Nanobody substitutions against a DksA/TraR zinc finger protein

The target was a bacterial zinc finger DksA/TraR C4-type domain-containing protein.

Target sequence: MAAMDKNKLVHFTKKLLTEYERVQKELGYLQTDIAELEGTSLVTEYEEKSSIEEQKDYILNFLTHDAAELKEIQLALQKTLDGTYGICERCGQTIEEDRLEAVPTGRYCKKCEEELEKEQR

Starting nanobody, numbered sequentially along the chain: QVQLQESGGGLVQPGGSLTLSCAASGYTLSGFLSGWFRQAPGKENEGVAAISSSGSFITYADSVKGRFTISRDNAKDTVYLRMNSLKPEDTAIYYCASLYDLEDTPIVDLYWGQGTQVTVSS

Predicted structure:
């Protein structure tokens, strides 16, 4: 497989780096929010604790998504350096540019994504 | 044209340290993403570490976390890999790679160095 065109590779690498910084910053804010909720020692804890636990659960779900997203971005950025960015991990064909534009961390072409969905039934 | 040259490899005993350097020539541009890869005999290239030009993105392979540190000096367009607590399994040829945005020149945007040998012998 030939490497991705130069202008496209630069475009997607910059897009990935920008997204990494955004998600990493968001993760830092969420960790601060959790710390503030856990540090709350209000006398109203009995009547507010279910609301606080719901807020903590919501934030922890976001932390889980952000951590997974950072990992996907790291893998994609490594591929830009090793020359394999934009190559489908299942079939080895080039991933469609409009798919990468929508999801820069995408690993599979359209055909292989559909095949994987069928395998899950 | 950008050329990358690795240096700092050599023979070291287990537990020892080395610092690799990757210097760019031909242009005074900072690569906006740079990294180190290694290839041991009979193995495929393995990504070791990567760093963005701002330093805000840094990543390591699990096998080197806590032992290796990537850094850069943008004024010299030089990327470093400080390797501590070296093990025999770190023996490999180490290559640097950098991605550049060279819009006004005839074009290769990803450059690789020639490699430097690191040997950790028991």
């Amino acid at each position: 497989m030939a490497a991705m065109d130069k202008n496209k590779l630069v475009h997607f690498t910059k897009k990935l780096l920008t997204e990494y910084e955004r998600v990493q910053k968001e993760l830092g804010y969420l960790q601060t929010d959790i710390a503030e909720l856990e540090g709350t020692s209000l006398v109203t804890e009995y009547e507010e604790k279910s609301s606080i636990e719901e807020q903590k659960d919501y934030i922890l779900n976001f932390l889980t998504h952000d951590a997974a997203e950072l990992k996907e971005i790291q893998l994609a950025l490594q591929k830009t350096l090793d020359g394999t960015y934009g190559i489908c991990e299942r079939c080895g064909q080039t991933i469609e540019e409009d798919r990468l534009e929508a999801v820069p961390t995408g690993r599979y072409c359209k055909k292989c994504e559909e095949e994987l969905e069928k395998e899950q039934r | 044209q950008v050329q990358l040259q690795e240096s700092g490899g050599g023979l070291v005993q287990p537990g020892g340290s080395l610092t690799l350097s990757c210097a760019a020539s031909g242009y005074t541009l900072s690569g906006f993403l740079s990294g180190w890869f290694r290839q041991a005999p009979g193995k495929e290239n393995e990504g070791v570490a990567a760093i963005s030009s701002s330093g805000s993105f840094i990543t390591y392979a699990d096998s080197v976390k806590g032992r290796f540190t990537i850094s850069r000096d943008n004024a010299k367009d030089t990327v470093y890999l400080r390797m501590n607590s070296l093990k025999p399994e770190d023996t490999a040829i180490y290559y640097c790679a950098s991605l550049y945005d060279l819009e006004d020149t005839p074009i290769v945007d990803l450059y690789w160095g020639q490699g430097t040998q690191v040997t950790v012998s028991s």

All structures and binding outcomes here were predicted in silico, and none was measured.

Round 1 introduced p.Pro106Gly + p.Val108Ala in the binder's CDR3, and predicted binding was improved. Neither original residue had held a steady contact, whereas both replacements brushed target Lys6. Binder Leu33 lost its contact with target Thr13. A smaller, more flexible loop may have settled more easily against the helix, though the substitutions could not be credited separately. The pair became the incumbent.

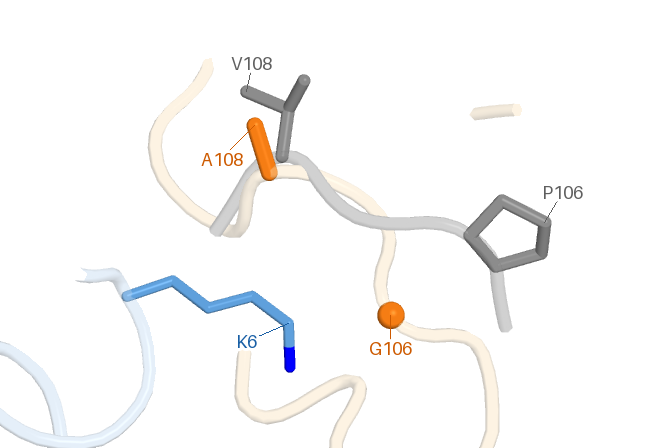
Positions changed by p.Pro106Gly + p.Val108Ala near target Lys6, with old side chains in gray, new ones in orange and target residues in blue. The close-ups each come from a single predicted structure, whose polar contacts are dashed; the description keeps to bonds found in a majority of the models.

Round 2 tested p.Leu33Ile in CDR1, which ranked far lower and was dropped. Leucine had rested against target Leu77 and Leu81, but with isoleucine the binder could not be placed reliably. The two are equally large and similarly hydrophobic, so this site probably depended on leucine's shape.

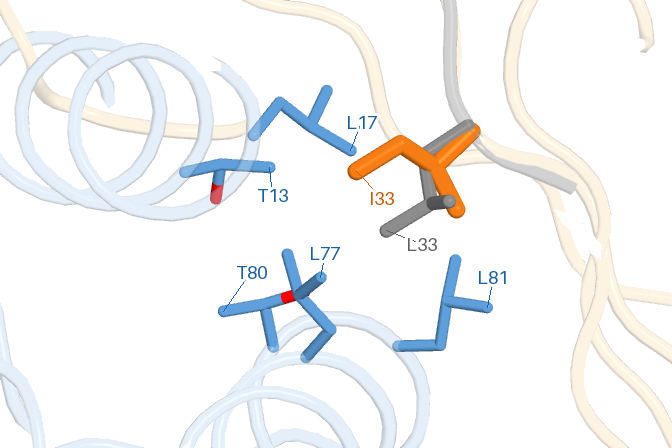
The p.Leu33Ile variant overlaid on the incumbent's pose, with target Thr13, Leu17, Leu77, Thr80 and Leu81.

In round 3, p.Ser34Arg in CDR1 left predicted binding essentially unchanged. Serine and arginine alike only grazed target Leu81, suggesting that this side chain pointed mostly away from the interface. The incumbent stayed.

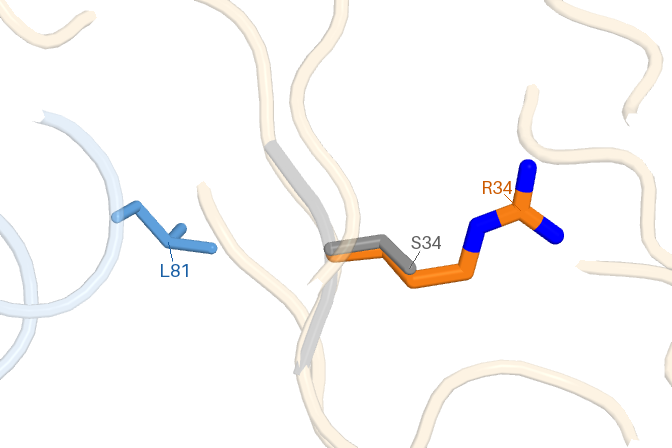
The p.Ser34Arg site beside target Leu81.

Round 4 brought p.Phe32Ile in CDR1, which outperformed the incumbent in silico and replaced it. The ring had spread over target Val10, Thr13, Lys14 and Leu17, while isoleucine kept only Thr13 and Lys14. However, binder Leu33 regained target Thr13, and binder Trp112 formed a hydrogen bond to the backbone of target Leu81. Less bulk here may have let the rest of the binder seat better.

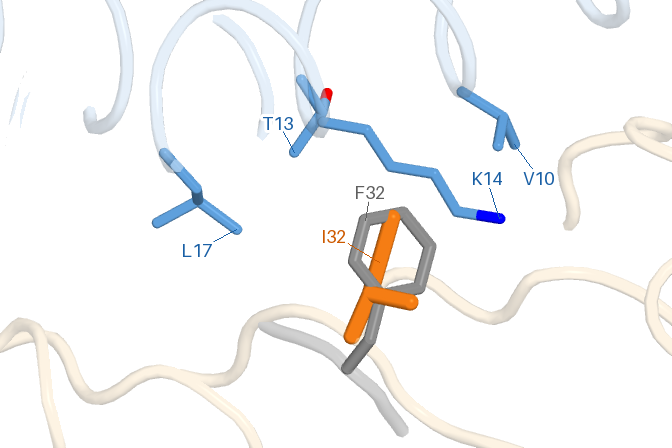
The p.Phe32Ile site with target Val10, Thr13, Lys14 and Leu17.

Round 5 combined p.Ile58Asp in CDR2 with p.Ala97Trp in CDR3 and was predicted to be severely damaging. Binder Ile58 had lain at the edge of target Tyr20, and binder Ala97 had just reached target Leu81. The variant had no dependable binding mode and was discarded. Crowding by tryptophan was plausible, but the new charge could also have contributed.

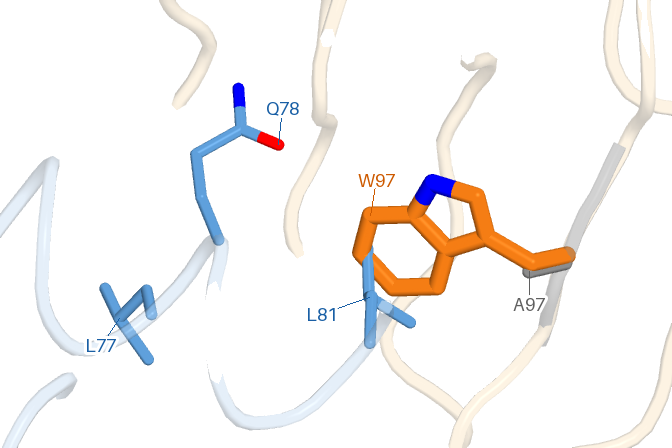
The p.Ala97Trp site overlaid on the incumbent's pose, with target Leu77, Gln78 and Leu81.

Round 6 tried p.Ala97Phe alone, and predicted binding was sharply reduced. The ring pressed against target Leu81 more fully than alanine had, but the binder shifted. Binder Ile32 traded target Thr13 for Leu17, and binder Leu33 lost target Thr13 and Leu77. New hydrogen bonds from binder Ser54 and Thr59 to target Glu21 and Gln78, respectively, did not compensate. The ring seemed to have wedged CDR1 out of place, and Ala97 was retained.

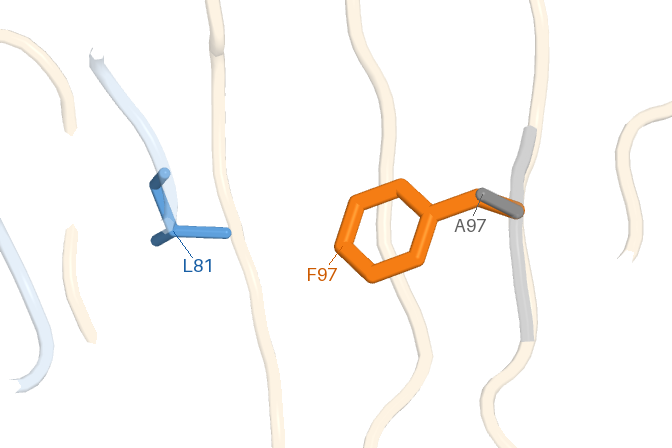
The p.Ala97Phe site and target Leu81, with the earlier binder overlaid on the variant's pose.

In round 7, p.Gly35Val in CDR1 + p.Gly106Glu in CDR3 underperformed heavily in silico. Binder Gly35 had skimmed target Leu81, and binder Gly106 had skimmed target Lys6, Asn7 and Val10. No trustworthy pose emerged for the variant. Either side chain might have crowded a close approach or restricted the backbone, and both glycines stayed.

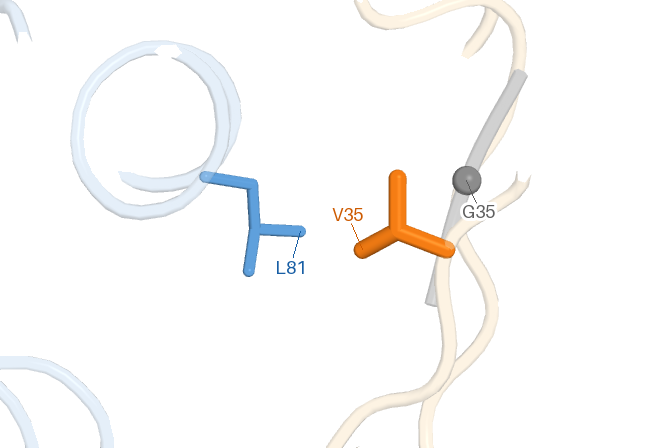
The p.Gly35Val site beside target Leu81.

Round 8 made p.Ile32Val in CDR1, which was predicted to be tolerated, without gain. Valine preserved the contacts with target Thr13 and Lys14, although binder Asp101 stopped packing against that lysine. A compact branched side chain appeared sufficient, and the incumbent kept isoleucine.

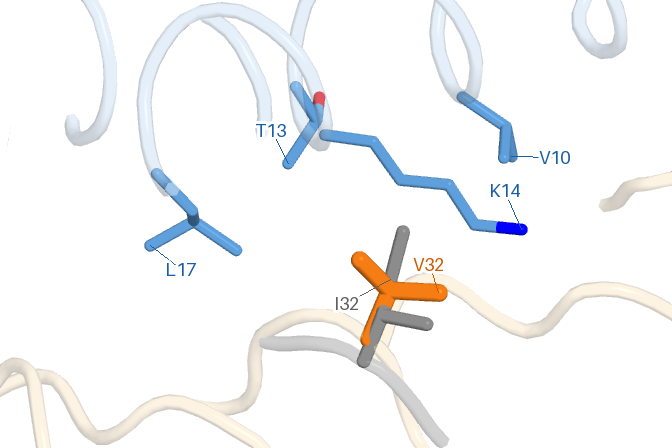
The p.Ile32Val site with target Val10, Thr13, Lys14 and Leu17.

Round 9 paired p.Ile32Ser + p.Leu33Asn in CDR1 and was predicted to diminish binding greatly. These positions had together covered target Thr13, Lys14, Leu77 and Leu81. The binder now adopted another pose, in which Ser32 had no stable partner and Asn33 only brushed target Gln31. Polar groups were probably poor replacements on this largely nonpolar patch, though their separate effects were unknown. Neither was kept.

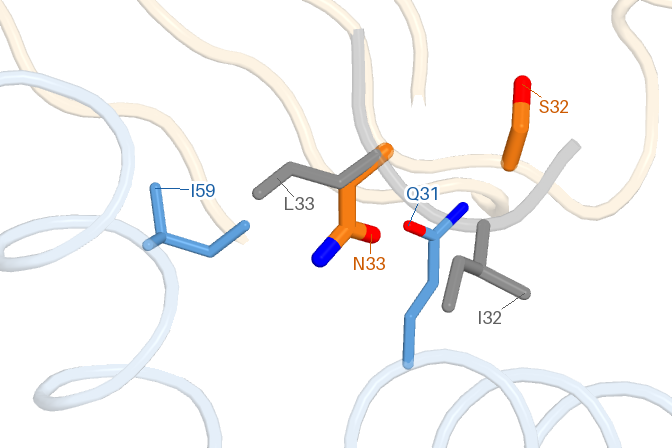
The p.Ile32Ser + p.Leu33Asn sites with target Gln31 and Ile59, with the earlier binder overlaid on the variant's pose.

With p.Ala97Phe + p.Leu99Val in CDR3, round 10 ranked much lower than the incumbent, which stood. Binder Phe97 again leaned on target Leu81, while Val99 gave up leucine's contacts with target Leu9 and Thr13 for a faint one with Val10. The pose moved, drawing binder Ile32 and Leu33 off target Thr13 and toward Leu17. Since p.Ala97Phe alone had behaved similarly, this showed only that valine did not rescue it.

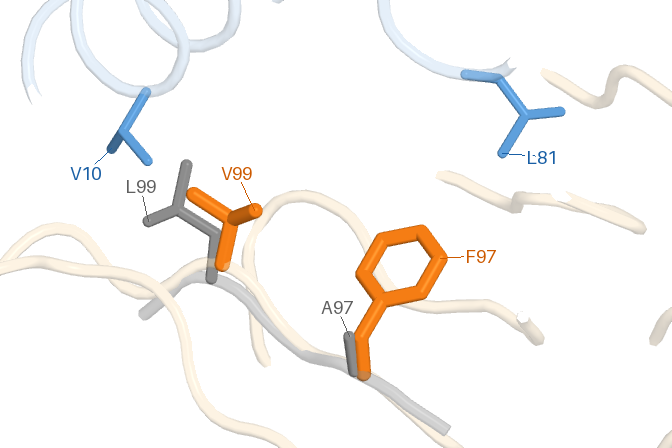
The p.Ala97Phe + p.Leu99Val sites with target Val10 and Leu81, with the earlier binder overlaid on the variant's pose.

Round 11 joined p.Leu33Glu in CDR1 with p.Ser56Asp in CDR2, and predicted binding was greatly reduced. Binder Leu33 had bridged target Thr13, Leu77 and Leu81, while binder Ser56 had lightly met target Tyr20 and Gln24. The variant's placement was uncertain, and it was set aside. Burying a carboxylate among leucines is generally costly, but the aspartate's share could not be isolated.

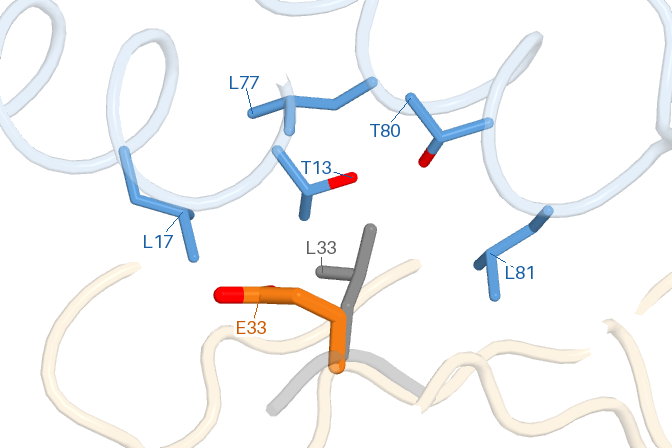
The p.Leu33Glu site overlaid on the incumbent's pose, with target Thr13, Leu17, Leu77, Thr80 and Leu81.

In round 12, p.Ala108Leu in CDR3 was predicted to be strongly damaging. Alanine had by then nestled against target Lys6, Leu9 and Val10, with a backbone-to-backbone hydrogen bond to Lys6. Leucine lost that bond and the Leu9 contact. Binder Leu99 also left target Leu9, binder Thr59 left target Gln74, and binder Trp112 lost its hydrogen bond, although CDR2 gained contacts with target Glu21. The larger side chain probably held the loop away from the helix, so alanine remained.

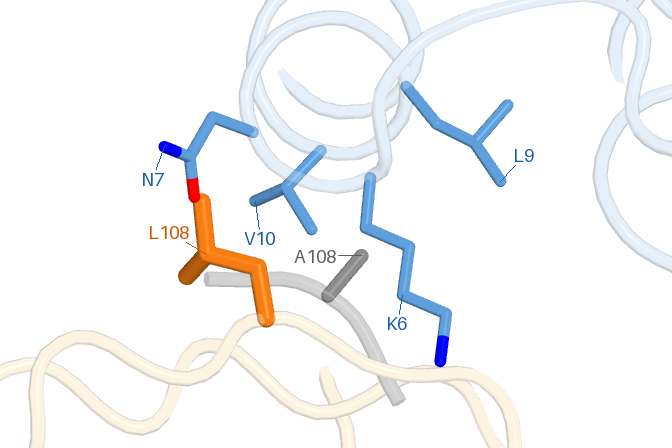
The p.Ala108Leu site with target Lys6, Asn7, Leu9 and Val10.

Round 13 combined p.Ser34Thr in CDR1 with p.Ile107Asp in CDR3, which was predicted to boost binding, and both were carried forward. Binder residue 34 still only grazed target Leu81. Binder Asp107 kept isoleucine's light contact with target Asn7 but not with Val10, and binder Trp112 lost its hydrogen bond to target Leu81 and its packing with Asp82. These contacts did not explain the gain.

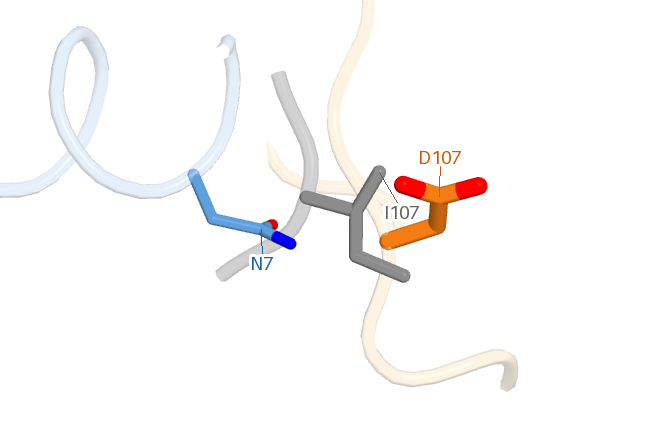
The p.Ile107Asp site beside target Asn7.

Round 14 tested p.Gly35Ile in CDR1, which underperformed in silico. Where glycine had scarcely reached target Leu81, isoleucine lay against both Gln78 and Leu81. Binder Thr59 gained target Tyr20, and binder Tyr60 and Trp112 gained hydrogen bonds to target Gln74 and Leu81, respectively, while binder Phe57 lost target Gln74. The added contacts may have come with strain in a tight space. Glycine was retained.

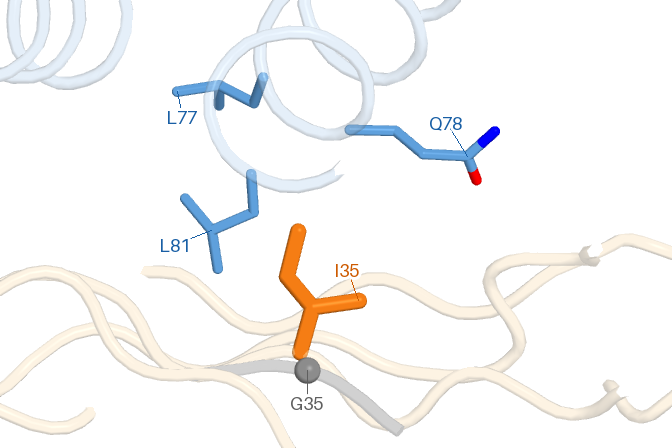
The p.Gly35Ile site with target Leu77, Gln78 and Leu81.

In round 15, p.Asp107Gln in CDR3 ranked about level with the incumbent and was not adopted. Both residues sat at the fringe of target Asn7, so a negative charge seemed unnecessary there.

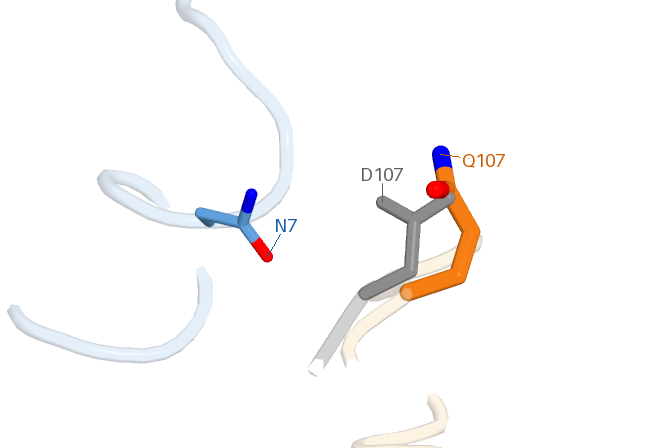
The p.Asp107Gln site beside target Asn7.

Round 16 introduced p.Phe57Val in CDR2, which was predicted to be advantageous and became the incumbent. Phenylalanine had spanned target Leu17, Tyr20, Gln74 and Leu77. Valine kept Leu17 and Tyr20, released the others and added Glu21. Binder Thr59 reached target Tyr20, the backbone of binder Tyr60 hydrogen-bonded to target Gln74, and binder Trp112 recovered its bond to target Leu81. Removing the ring may have let CDR2 fit more comfortably. Those same neighboring contacts had appeared in round 14, so they alone did not account for the gain.

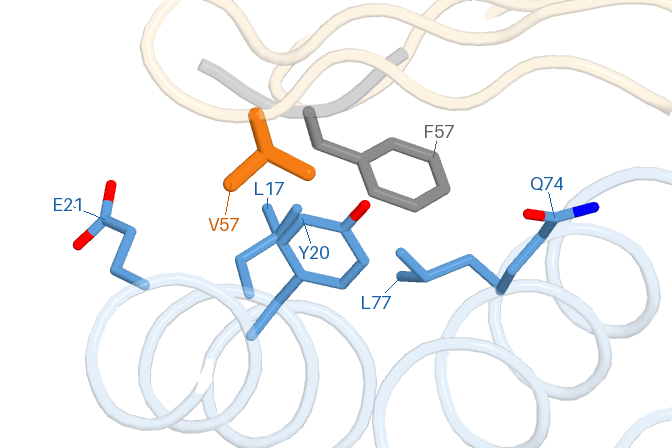
The p.Phe57Val site with target Leu17, Tyr20, Glu21, Gln74 and Leu77.

Round 17 made p.Leu99Phe + p.Asp101Ser in CDR3, which ranked lower and was dropped. Phenylalanine matched leucine's contacts with target Leu9, Val10 and Thr13, but serine lost aspartate's salt bridge to target Lys14 and its contact with Val10. Binder Leu33 slipped off target Thr13, and binder Ala108 lost its packing with target Lys6 and its hydrogen bond to Asn7. The missing charge pair was a likely cause, although the bulkier ring could have contributed.

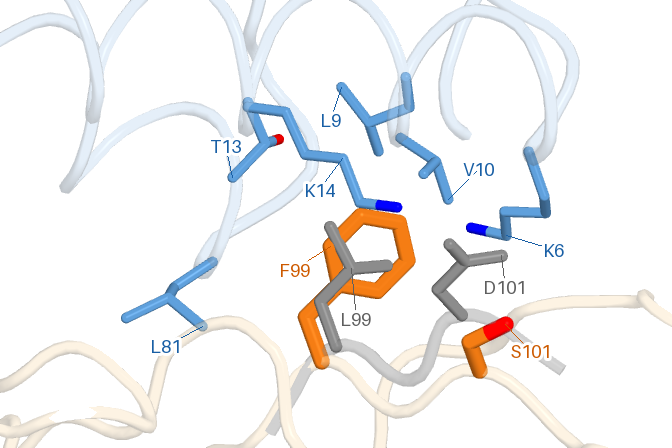
The p.Leu99Phe + p.Asp101Ser sites with target Lys6, Leu9, Val10, Thr13, Lys14 and Leu81.

In round 18, p.Ile58Met in CDR2 made no real difference to predicted binding. Either side chain only skirted target Tyr20, consistent with a peripheral position, although binder Ala108 lost its backbone hydrogen bond to target Asn7. The incumbent stayed.

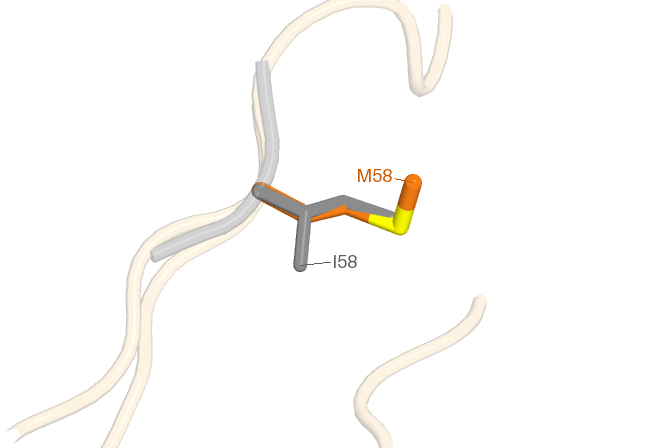
The p.Ile58Met site, with no target residue near enough to be drawn.

The best design overall was the incumbent from round 16, carrying p.Phe32Ile + p.Ser34Thr + p.Phe57Val + p.Pro106Gly + p.Ile107Asp + p.Val108Ala. It ranked far higher in silico than the starting nanobody, and its interface was predicted with confidence.

Final sequence: QVQLQESGGGLVQPGGSLTLSCAASGYTLSGILTGWFRQAPGKENEGVAAISSSGSVITYADSVKGRFTISRDNAKDTVYLRMNSLKPEDTAIYYCASLYDLEDTGDADLYWGQGTQVTVSS

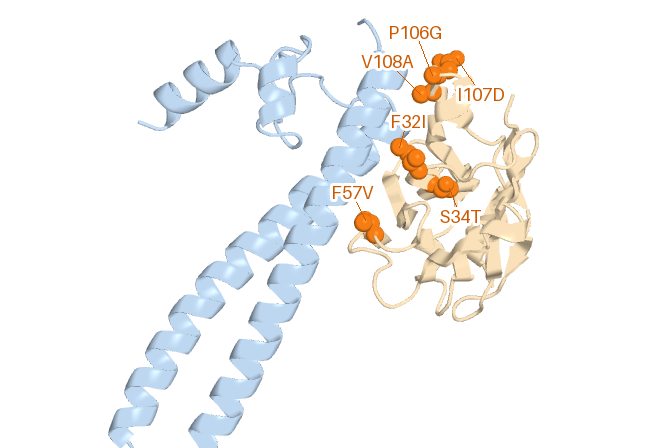
The whole final complex, with the target in pale blue, the binder in pale orange and side chains that differ from the start as orange spheres.

On this helical surface, the predictions favored compact hydrophobic side chains at the center. Binder position 33 called for leucine, lying across target Thr13, Leu77 and Leu81. Isoleucine or valine suited binder position 32, against target Thr13 and Lys14, and valine suited position 57, against target Leu17, Tyr20 and Glu21. Phenylalanine ranked lower at both.

Along the first target helix, the preferred arrangement had binder Leu99 against target Leu9, Val10 and Thr13, binder Asp101 paired with target Lys14, and a small binder Ala108 close to target Lys6, Asn7 and Val10. Binder Phe37, Leu110 and Trp112 covered the region of target Leu81 and Asp82, though they were never varied. Hydrogen bonds from binder Ser56 to target Glu21 and from the binder Tyr60 backbone to target Gln74 lined the edge. Binder positions 34, 58 and 107 accepted the single substitutions tried.

The predictions argued against added bulk at binder positions 35, 97 and 108, against even isoleucine at 33 and, on evidence from paired substitutions only, against polar residues at 32 and 33 or loss of the Asp101 charge. They favored a close fit of the whole binder over extra contacts from any one large side chain.